# Tuning a nanobody against a PRD domain-containing protein

The target was a PRD domain-containing protein from Clostridiaceae.

Target sequence: MEIYERLDILKMAGQISENTYEQVLRIIDYFNEEHLLQINEENGAMFITHLCIALRRMEQKEAIAGMEEEIYQEIRENSYYSRSKETLTHMEQLLGSTIPPEEKGYLMMHLCVLFEKTSAN

Starting nanobody, numbered sequentially rather than by an antibody scheme: QVQLVESGGGLVQPGGSLRLSCAASGSISSGNLIGWYRQAPGKQRELVAHILGNSFKRYADSVKGRFTISRDNAKNTVYLQMNSLKPEDTAVYYCNEVDDGWGFYDDDEGVARGSWGQGTQVTVSS

Every structure and binding change here was predicted by computation, not measured.

## Mutant 1

With Gly31→Leu, Arg58→Ile and Asp100→Gln, predicted affinity sank far below the starting baseline. The binder's Arg58 had rested against target Ile71, Asp100 had hydrogen-bonded to target His50, and Gly31 had only grazed the surface. The mutant had no reliable pose, so the loss could not be traced to a particular contact.

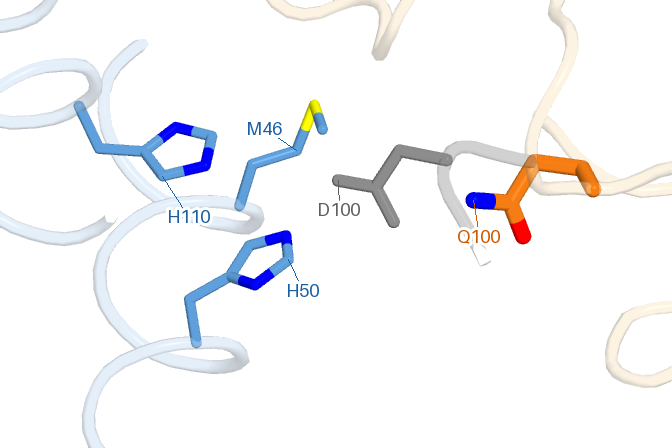
Asp100→Gln laid onto the baseline pose near target Met46, His50 and His110, with the old side chain gray, the new one orange and target residues blue. In every panel, a dashed line is a polar contact in that particular model; the text counts only contacts that most of the models share.

## Mutant 2

A note on Leu52→Tyr: predicted binding went up. In the binder's CDR2 loop, leucine had nestled against target Met46, Met109, His110 and Val113. Tyrosine kept those neighbors and added a hydrogen bond to His110, while the binder's Ser55 gained one to target Asn78. A ring tipped with a hydroxyl probably suited this greasy patch and its polar histidine. This mutant became the baseline.

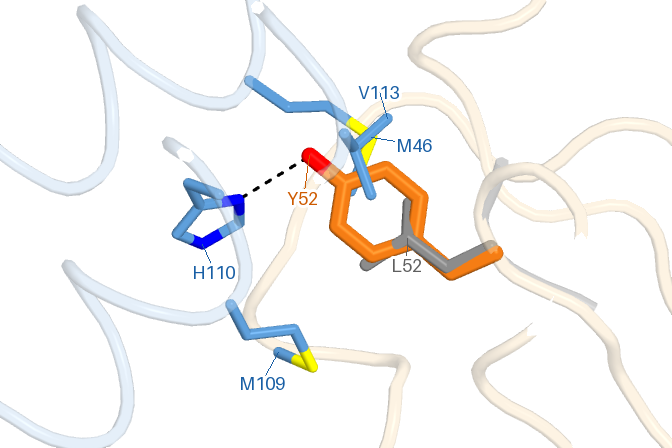
Leu52→Tyr among target Met46, Met109, His110 and Val113.

## Mutant 3

I'd call Phe56→Tyr with Arg58→Trp a heavy loser for predicted binding. The binder's Phe56 had lain against target Glu74, Ile75, Met109, Cys112 and Val113, while Arg58 had formed salt bridges with target Glu70 and Glu74. No dependable pose emerged. Burying a hydroxyl or removing a positive charge beside those acids could each have been costly.

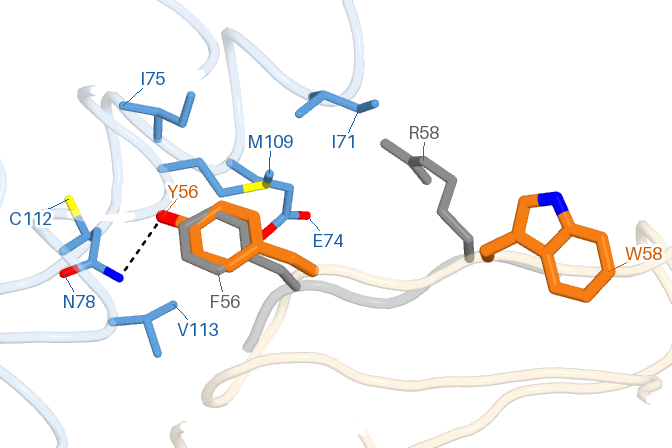
Phe56→Tyr and Arg58→Trp near target Ile71, Glu74, Ile75 and Met109.

## Mutant 4

The modelled affinity of the Leu33→Ile, Gly53→Asp and Phe56→Glu mutant fell far below the baseline. The binder's Leu33 had touched target Met46, and Gly53 had skimmed target Val113 and Glu116. Although the new placement was uncertain, acids plausibly fit poorly both beside Glu116 and in the largely hydrophobic site that had held the phenylalanine.

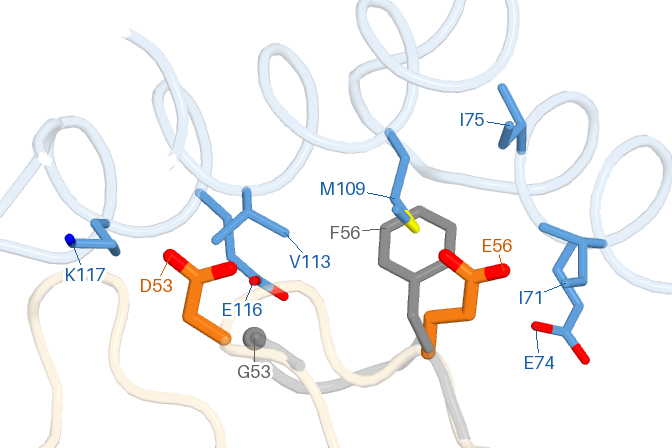
Phe56→Glu and Gly53→Asp laid onto the baseline pose near target Glu74, Met109, Val113 and Glu116.

## Mutant 5

For Tyr52→Leu, Asn54→Gly, Trp102→Asn and Arg113→Ser, computed binding went sharply down. The mutations removed the binder's tyrosine bond to target His110, its asparagine side chain at target Glu116, and its tryptophan against target Ile53 and Arg57. The binder's Arg113 had made no lasting contact. With no convincing pose, these effects could not be separated.

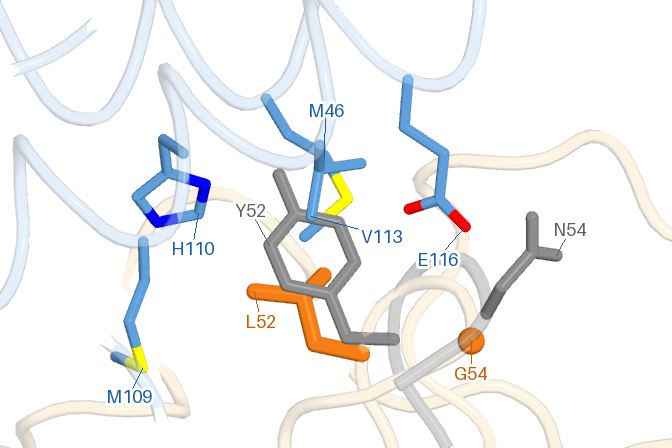
Tyr52→Leu and Asn54→Gly near target Met46, His110 and Glu116.

## Mutant 6

I'd rate Leu33→Phe, Tyr52→Leu, Asn54→Gly and Val98→Ile a large loss for expected binding. The binder's position 33 had touched target Met46, whereas Val98 had no steady partner, and the mutant could not be placed reliably. Sharing two mutations with mutant 5 cast suspicion on the lost side-chain bonds to target His110 and Glu116, without isolating either.

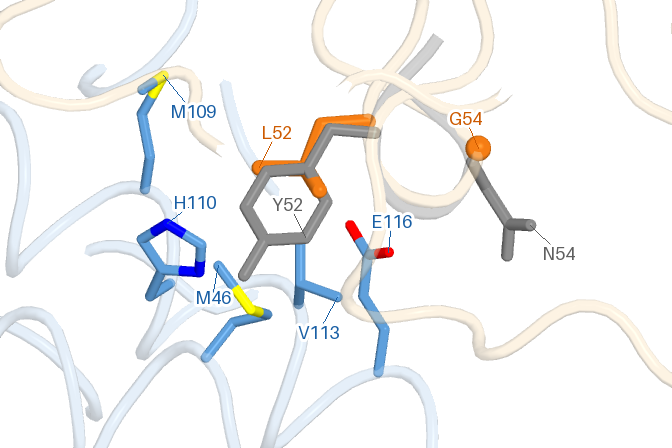
Tyr52→Leu and Asn54→Gly beside target Met109, His110, Val113 and Glu116.

## Mutant 7

With Asn54→Lys and Trp102→Leu, predicted affinity stayed about level with the baseline. The binder's Lys54 lost the side-chain hydrogen bond to target Glu116 but preserved the backbone one. In CDR3, Leu102 still touched target Ile53 but no longer Arg57. Neither original side chain appeared essential, and neither mutation was kept.

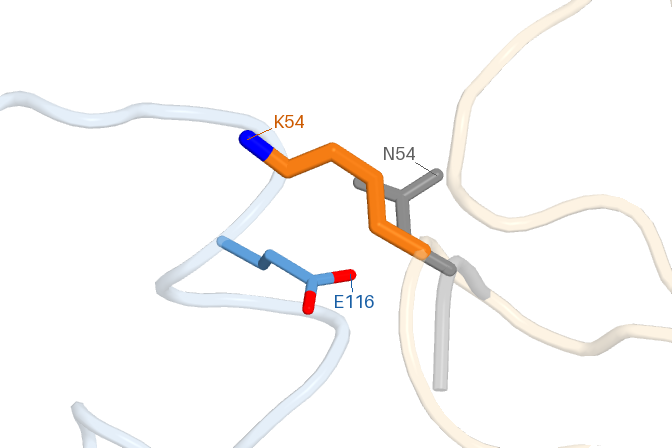
Asn54→Lys beside target Glu116.

## Mutant 8

A note on Ser29→His, Tyr52→Ile, Asp99→Glu and Gly101→Tyr: modelled binding dropped steeply. The binder's Ser29 had bonded to the backbone of target Glu42, while Asp99 and Gly101 had no consistent contacts. Isoleucine could not supply tyrosine's hydrogen bond to target His110, making it a likely contributor, but there was no trustworthy pose to check.

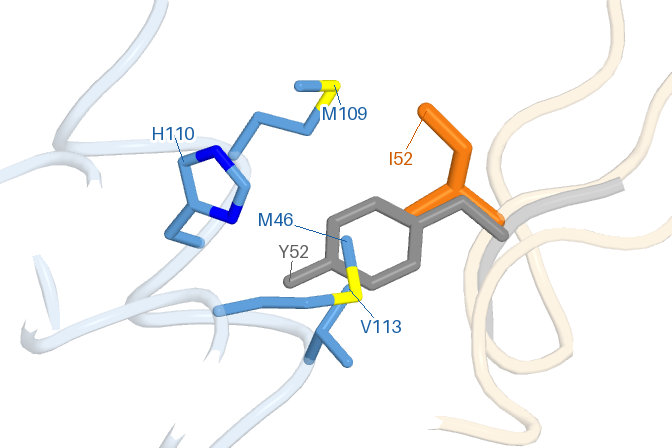
Tyr52→Ile among target Met46, Met109, His110 and Val113.

## Mutant 9

I'd call Gly31→Leu with Trp102→Asp a winner for predicted binding. The new side chains explained little: Leu31 had no steady partner, and Asp102 only brushed target His50 and Ile53. Elsewhere, the binder's Ser29 backbone and Asn32 gained hydrogen bonds to target Lys117, and its Gly103 backbone gained one to target His50. The loops may have settled differently. Both mutations joined the baseline.

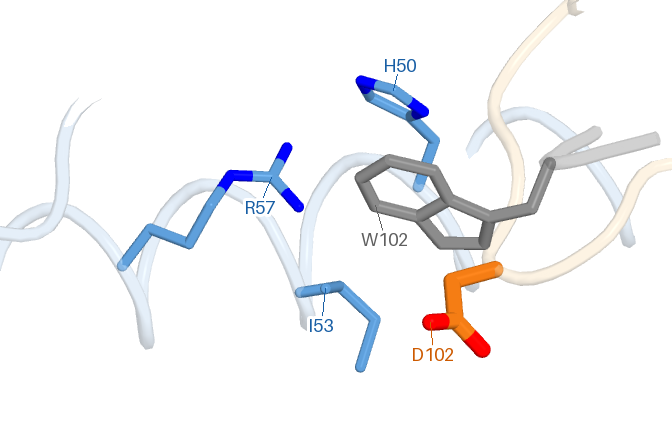
Trp102→Asp near target His50, Ile53 and Arg57.

## Mutant 10

The Tyr52→Arg mutant's computed affinity sank far below the baseline, and its pose was unresolved. Here the loss belonged to a single mutation. Arginine can donate hydrogen bonds, but its flexible, charged side chain was probably a poor substitute for a ring among target Met46, Met109, His110 and Val113.

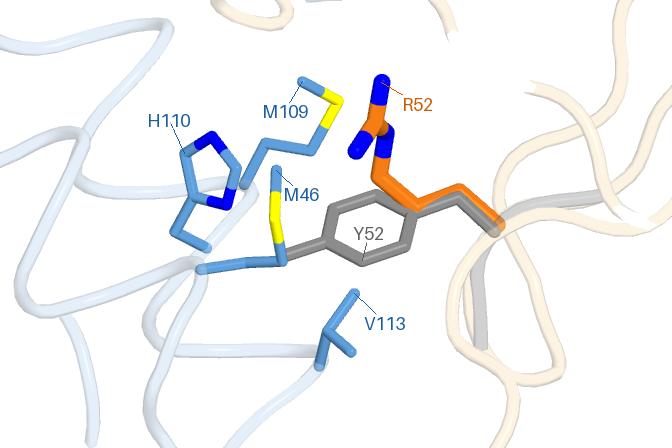
Tyr52→Arg among target Met46, Met109, His110 and Val113.

## Mutant 11

For Gly53→Ile, Phe56→Tyr and Phe104→Asn, predicted binding went far down. The binder's Phe104 had leaned on target His50, Arg57, Ile64 and Tyr106, a surface that a small, polar asparagine might cover poorly. Crowding at binder position 53 or the added hydroxyl at 56 could also have mattered, but no reliable pose settled it.

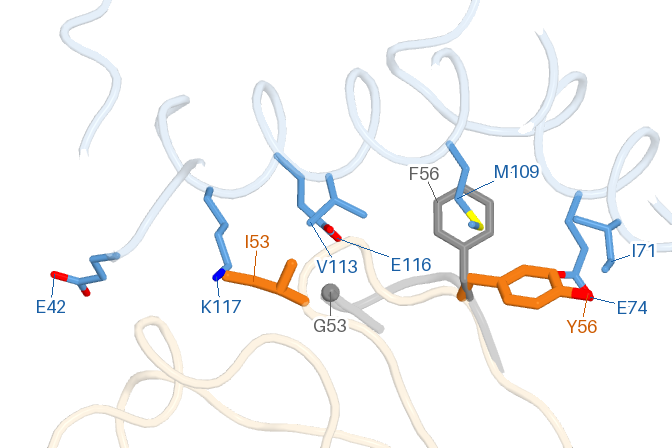
Phe56→Tyr and Gly53→Ile laid onto the baseline pose near target Glu74, Met109, Val113 and Glu116.

## Mutant 12

I'd judge Phe56→Leu, Asp100→Tyr and Phe104→Trp a major setback for modelled binding. The binder's Leu56 still reached target Glu74, Ile75 and Met109, but not Cys112 or Val113. Tyr100 gave up contact with target Met46, Trp104 found no steady partner, and the binder's Gly103 lost its backbone bonds to target His50 and His110. Bulkier rings may have displaced CDR3 while leucine underfilled its site.

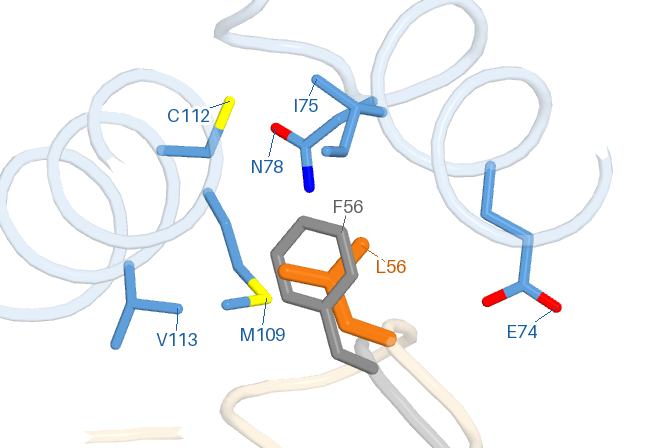
Phe56→Leu near target Glu74, Ile75, Met109, Cys112 and Val113.

## Mutant 13

With Ser29→Gln, Asn32→Ser, Phe104→Met and Asp107→Phe, expected affinity rose above the baseline. The binder's positions 29 and 32 kept their hydrogen bonds to target Lys117. Met104 retained target Ile64 and Tyr106 but left His50 and Arg57, and binder position 107 still had no steady contact. These contacts did not explain the gain. All four mutations were carried forward.

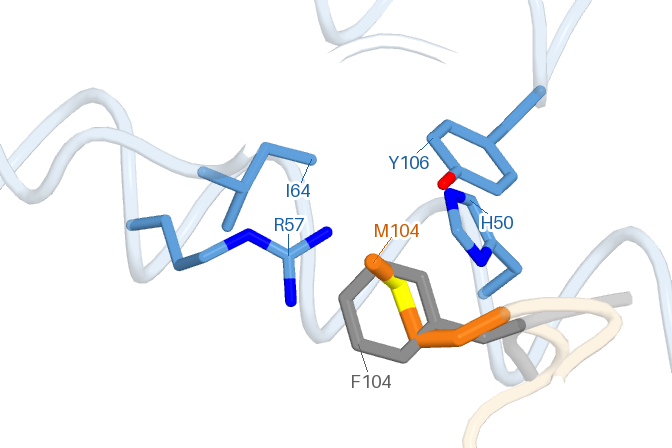
Phe104→Met near target His50, Arg57, Ile64 and Tyr106.

## Mutant 14

A note on Ser30→Ile, Asn54→Phe, Arg58→Gln and Tyr105→Arg: predicted binding plunged. The binder's Tyr105 had covered target Ile71 and Met109, whereas arginine moved close to target Arg57, where like charges probably repelled. Phe54 lost the hydrogen bonds to target Glu116, and the binder's Gly103 lost those to target His50 and His110. Ile30 shifted from target Glu42 to Lys117, while Gln58 still touched target Ile71.

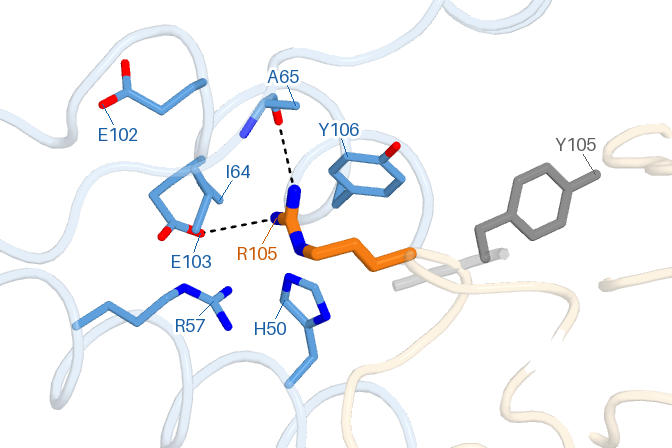
Tyr105→Arg near target Arg57, Ile64 and Tyr106.

## Mutant 15

I'd call Ser32→Arg, Asn54→Ser and Tyr105→Trp roughly neutral for computed binding. The binder's Arg32 traded a hydrogen bond to target Lys117 for a salt bridge with target Glu41, perhaps offset by repulsion from target Arg6. Ser54 preserved the hydrogen bonds to target Glu116, and Trp105 still covered target Ile71 and Met109. The baseline stood.

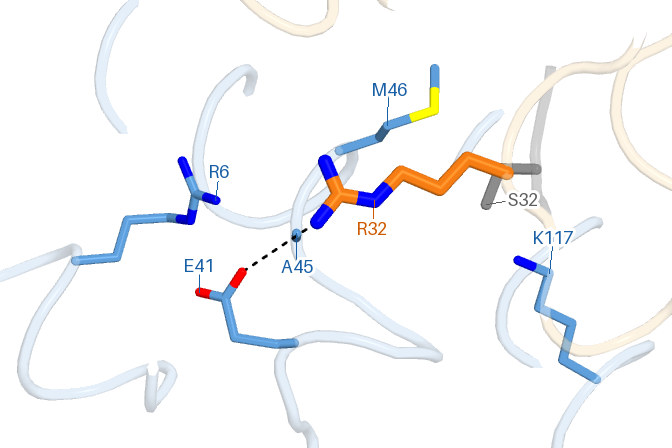
Ser32→Arg near target Arg6, Glu41, Met46 and Lys117.

## Mutant 16

With Ser30→Thr, Gly53→Tyr, Ser55→Asp and Phe56→Tyr, predicted affinity fell far below the baseline. The binder's Ser30 had touched target Glu42, and Ser55 had skirted target Glu74, Asn78 and Glu116. No clear pose emerged. An acid among acids, a ring replacing glycine and a hydroxyl in a greasy site were all plausible causes.

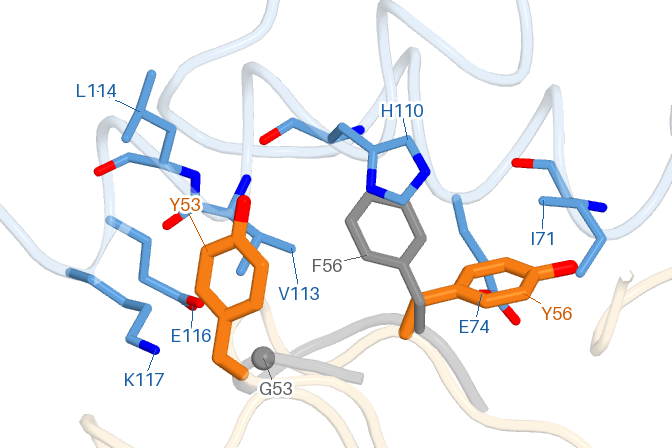
Phe56→Tyr and Gly53→Tyr laid onto the baseline pose near target Ile71, Glu74, Val113 and Glu116.

## Mutant 17

For Ser55→Leu, modelled binding went down. Like serine, leucine only brushed target Glu74 and Asn78, and it lost the light contact with target Glu116. This polar edge of the interface probably suited a small hydroxyl better than a larger hydrophobic group.

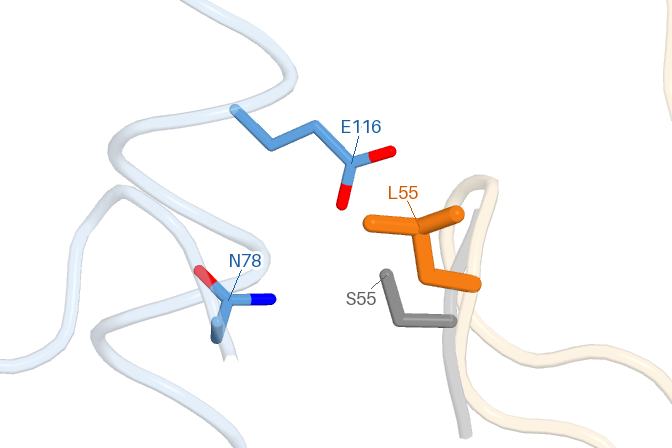
Ser55→Leu near target Asn78 and Glu116.

## Mutant 18

I'd call Gln29→Ser, Gly101→Tyr and Asp106→Arg a winner for predicted binding. The binder's restored Ser29 hydrogen-bonded to target Glu42, replacing a backbone bond to target Lys117. Tyr101 only grazed target Thr49 and Ile53, and the binder's Arg106 had no steady partner. The new bond may have helped, though no mutation was isolated. All three were kept.

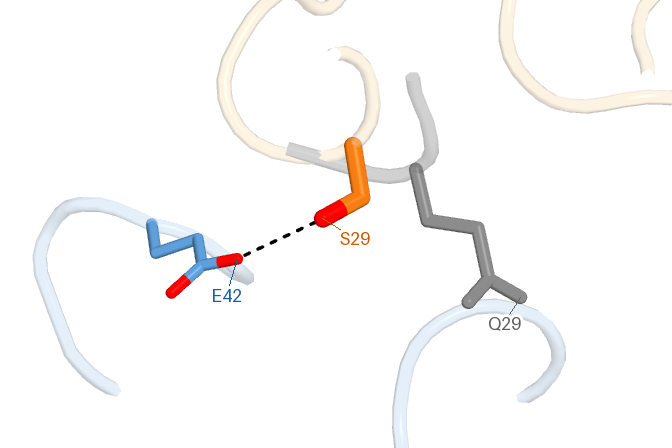
Gln29→Ser beside target Glu42.

## The resulting design

Mutant 18 was the best overall, with a confidently modelled interface and predicted binding far better than the start. It carried Gly31→Leu, Asn32→Ser, Leu52→Tyr, Gly101→Tyr, Trp102→Asp, Phe104→Met, Asp106→Arg and Asp107→Phe.

Final sequence: QVQLVESGGGLVQPGGSLRLSCAASGSISSLSLIGWYRQAPGKQRELVAHIYGNSFKRYADSVKGRFTISRDNAKNTVYLQMNSLKPEDTAVYYCNEVDDYDGMYRFDEGVARGSWGQGTQVTVSS

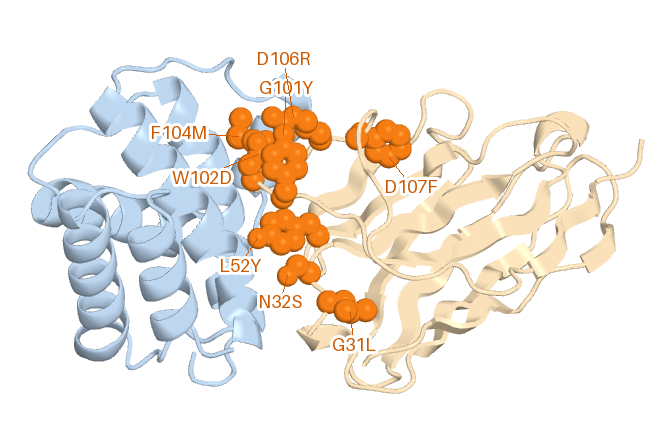
The final complex, with the target pale blue, the binder pale orange and side chains that differ from the start as orange spheres.

## What this target wants from a binder

The predictions favored two aromatic anchors in CDR2. Tyr52, the only improvement isolated by a single mutation, covered target Met46, Met109 and Val113 while hydrogen-bonding to His110. Phe56 filled the neighboring site around target Ile75 and Cys112. Every mutant replacing it fared far worse, though each carried other mutations.

Around these anchors, the favored binders had Gly53, a small polar Ser55, and Arg58 against target Ile71 near several glutamates. A backbone bond from position 54 to target Glu116 persisted with asparagine, serine or lysine.

In CDR3, the predictions favored backbone bonds from Gly103 to target His50 and His110, methionine or phenylalanine at 104 against target Tyr106, and an aromatic ring at 105 over target Ile71 and Met109. Tryptophan at binder position 102 was dispensable, and CDR1 supplied hydrogen bonds to target Glu42 or Lys117.

The clearest things to avoid in the binder were arginine at 52 and leucine at 55. Less directly, the combined mutants argued against bulk or charge at 53, acids at 55 or 56, and a positive charge at 105 near target Arg57.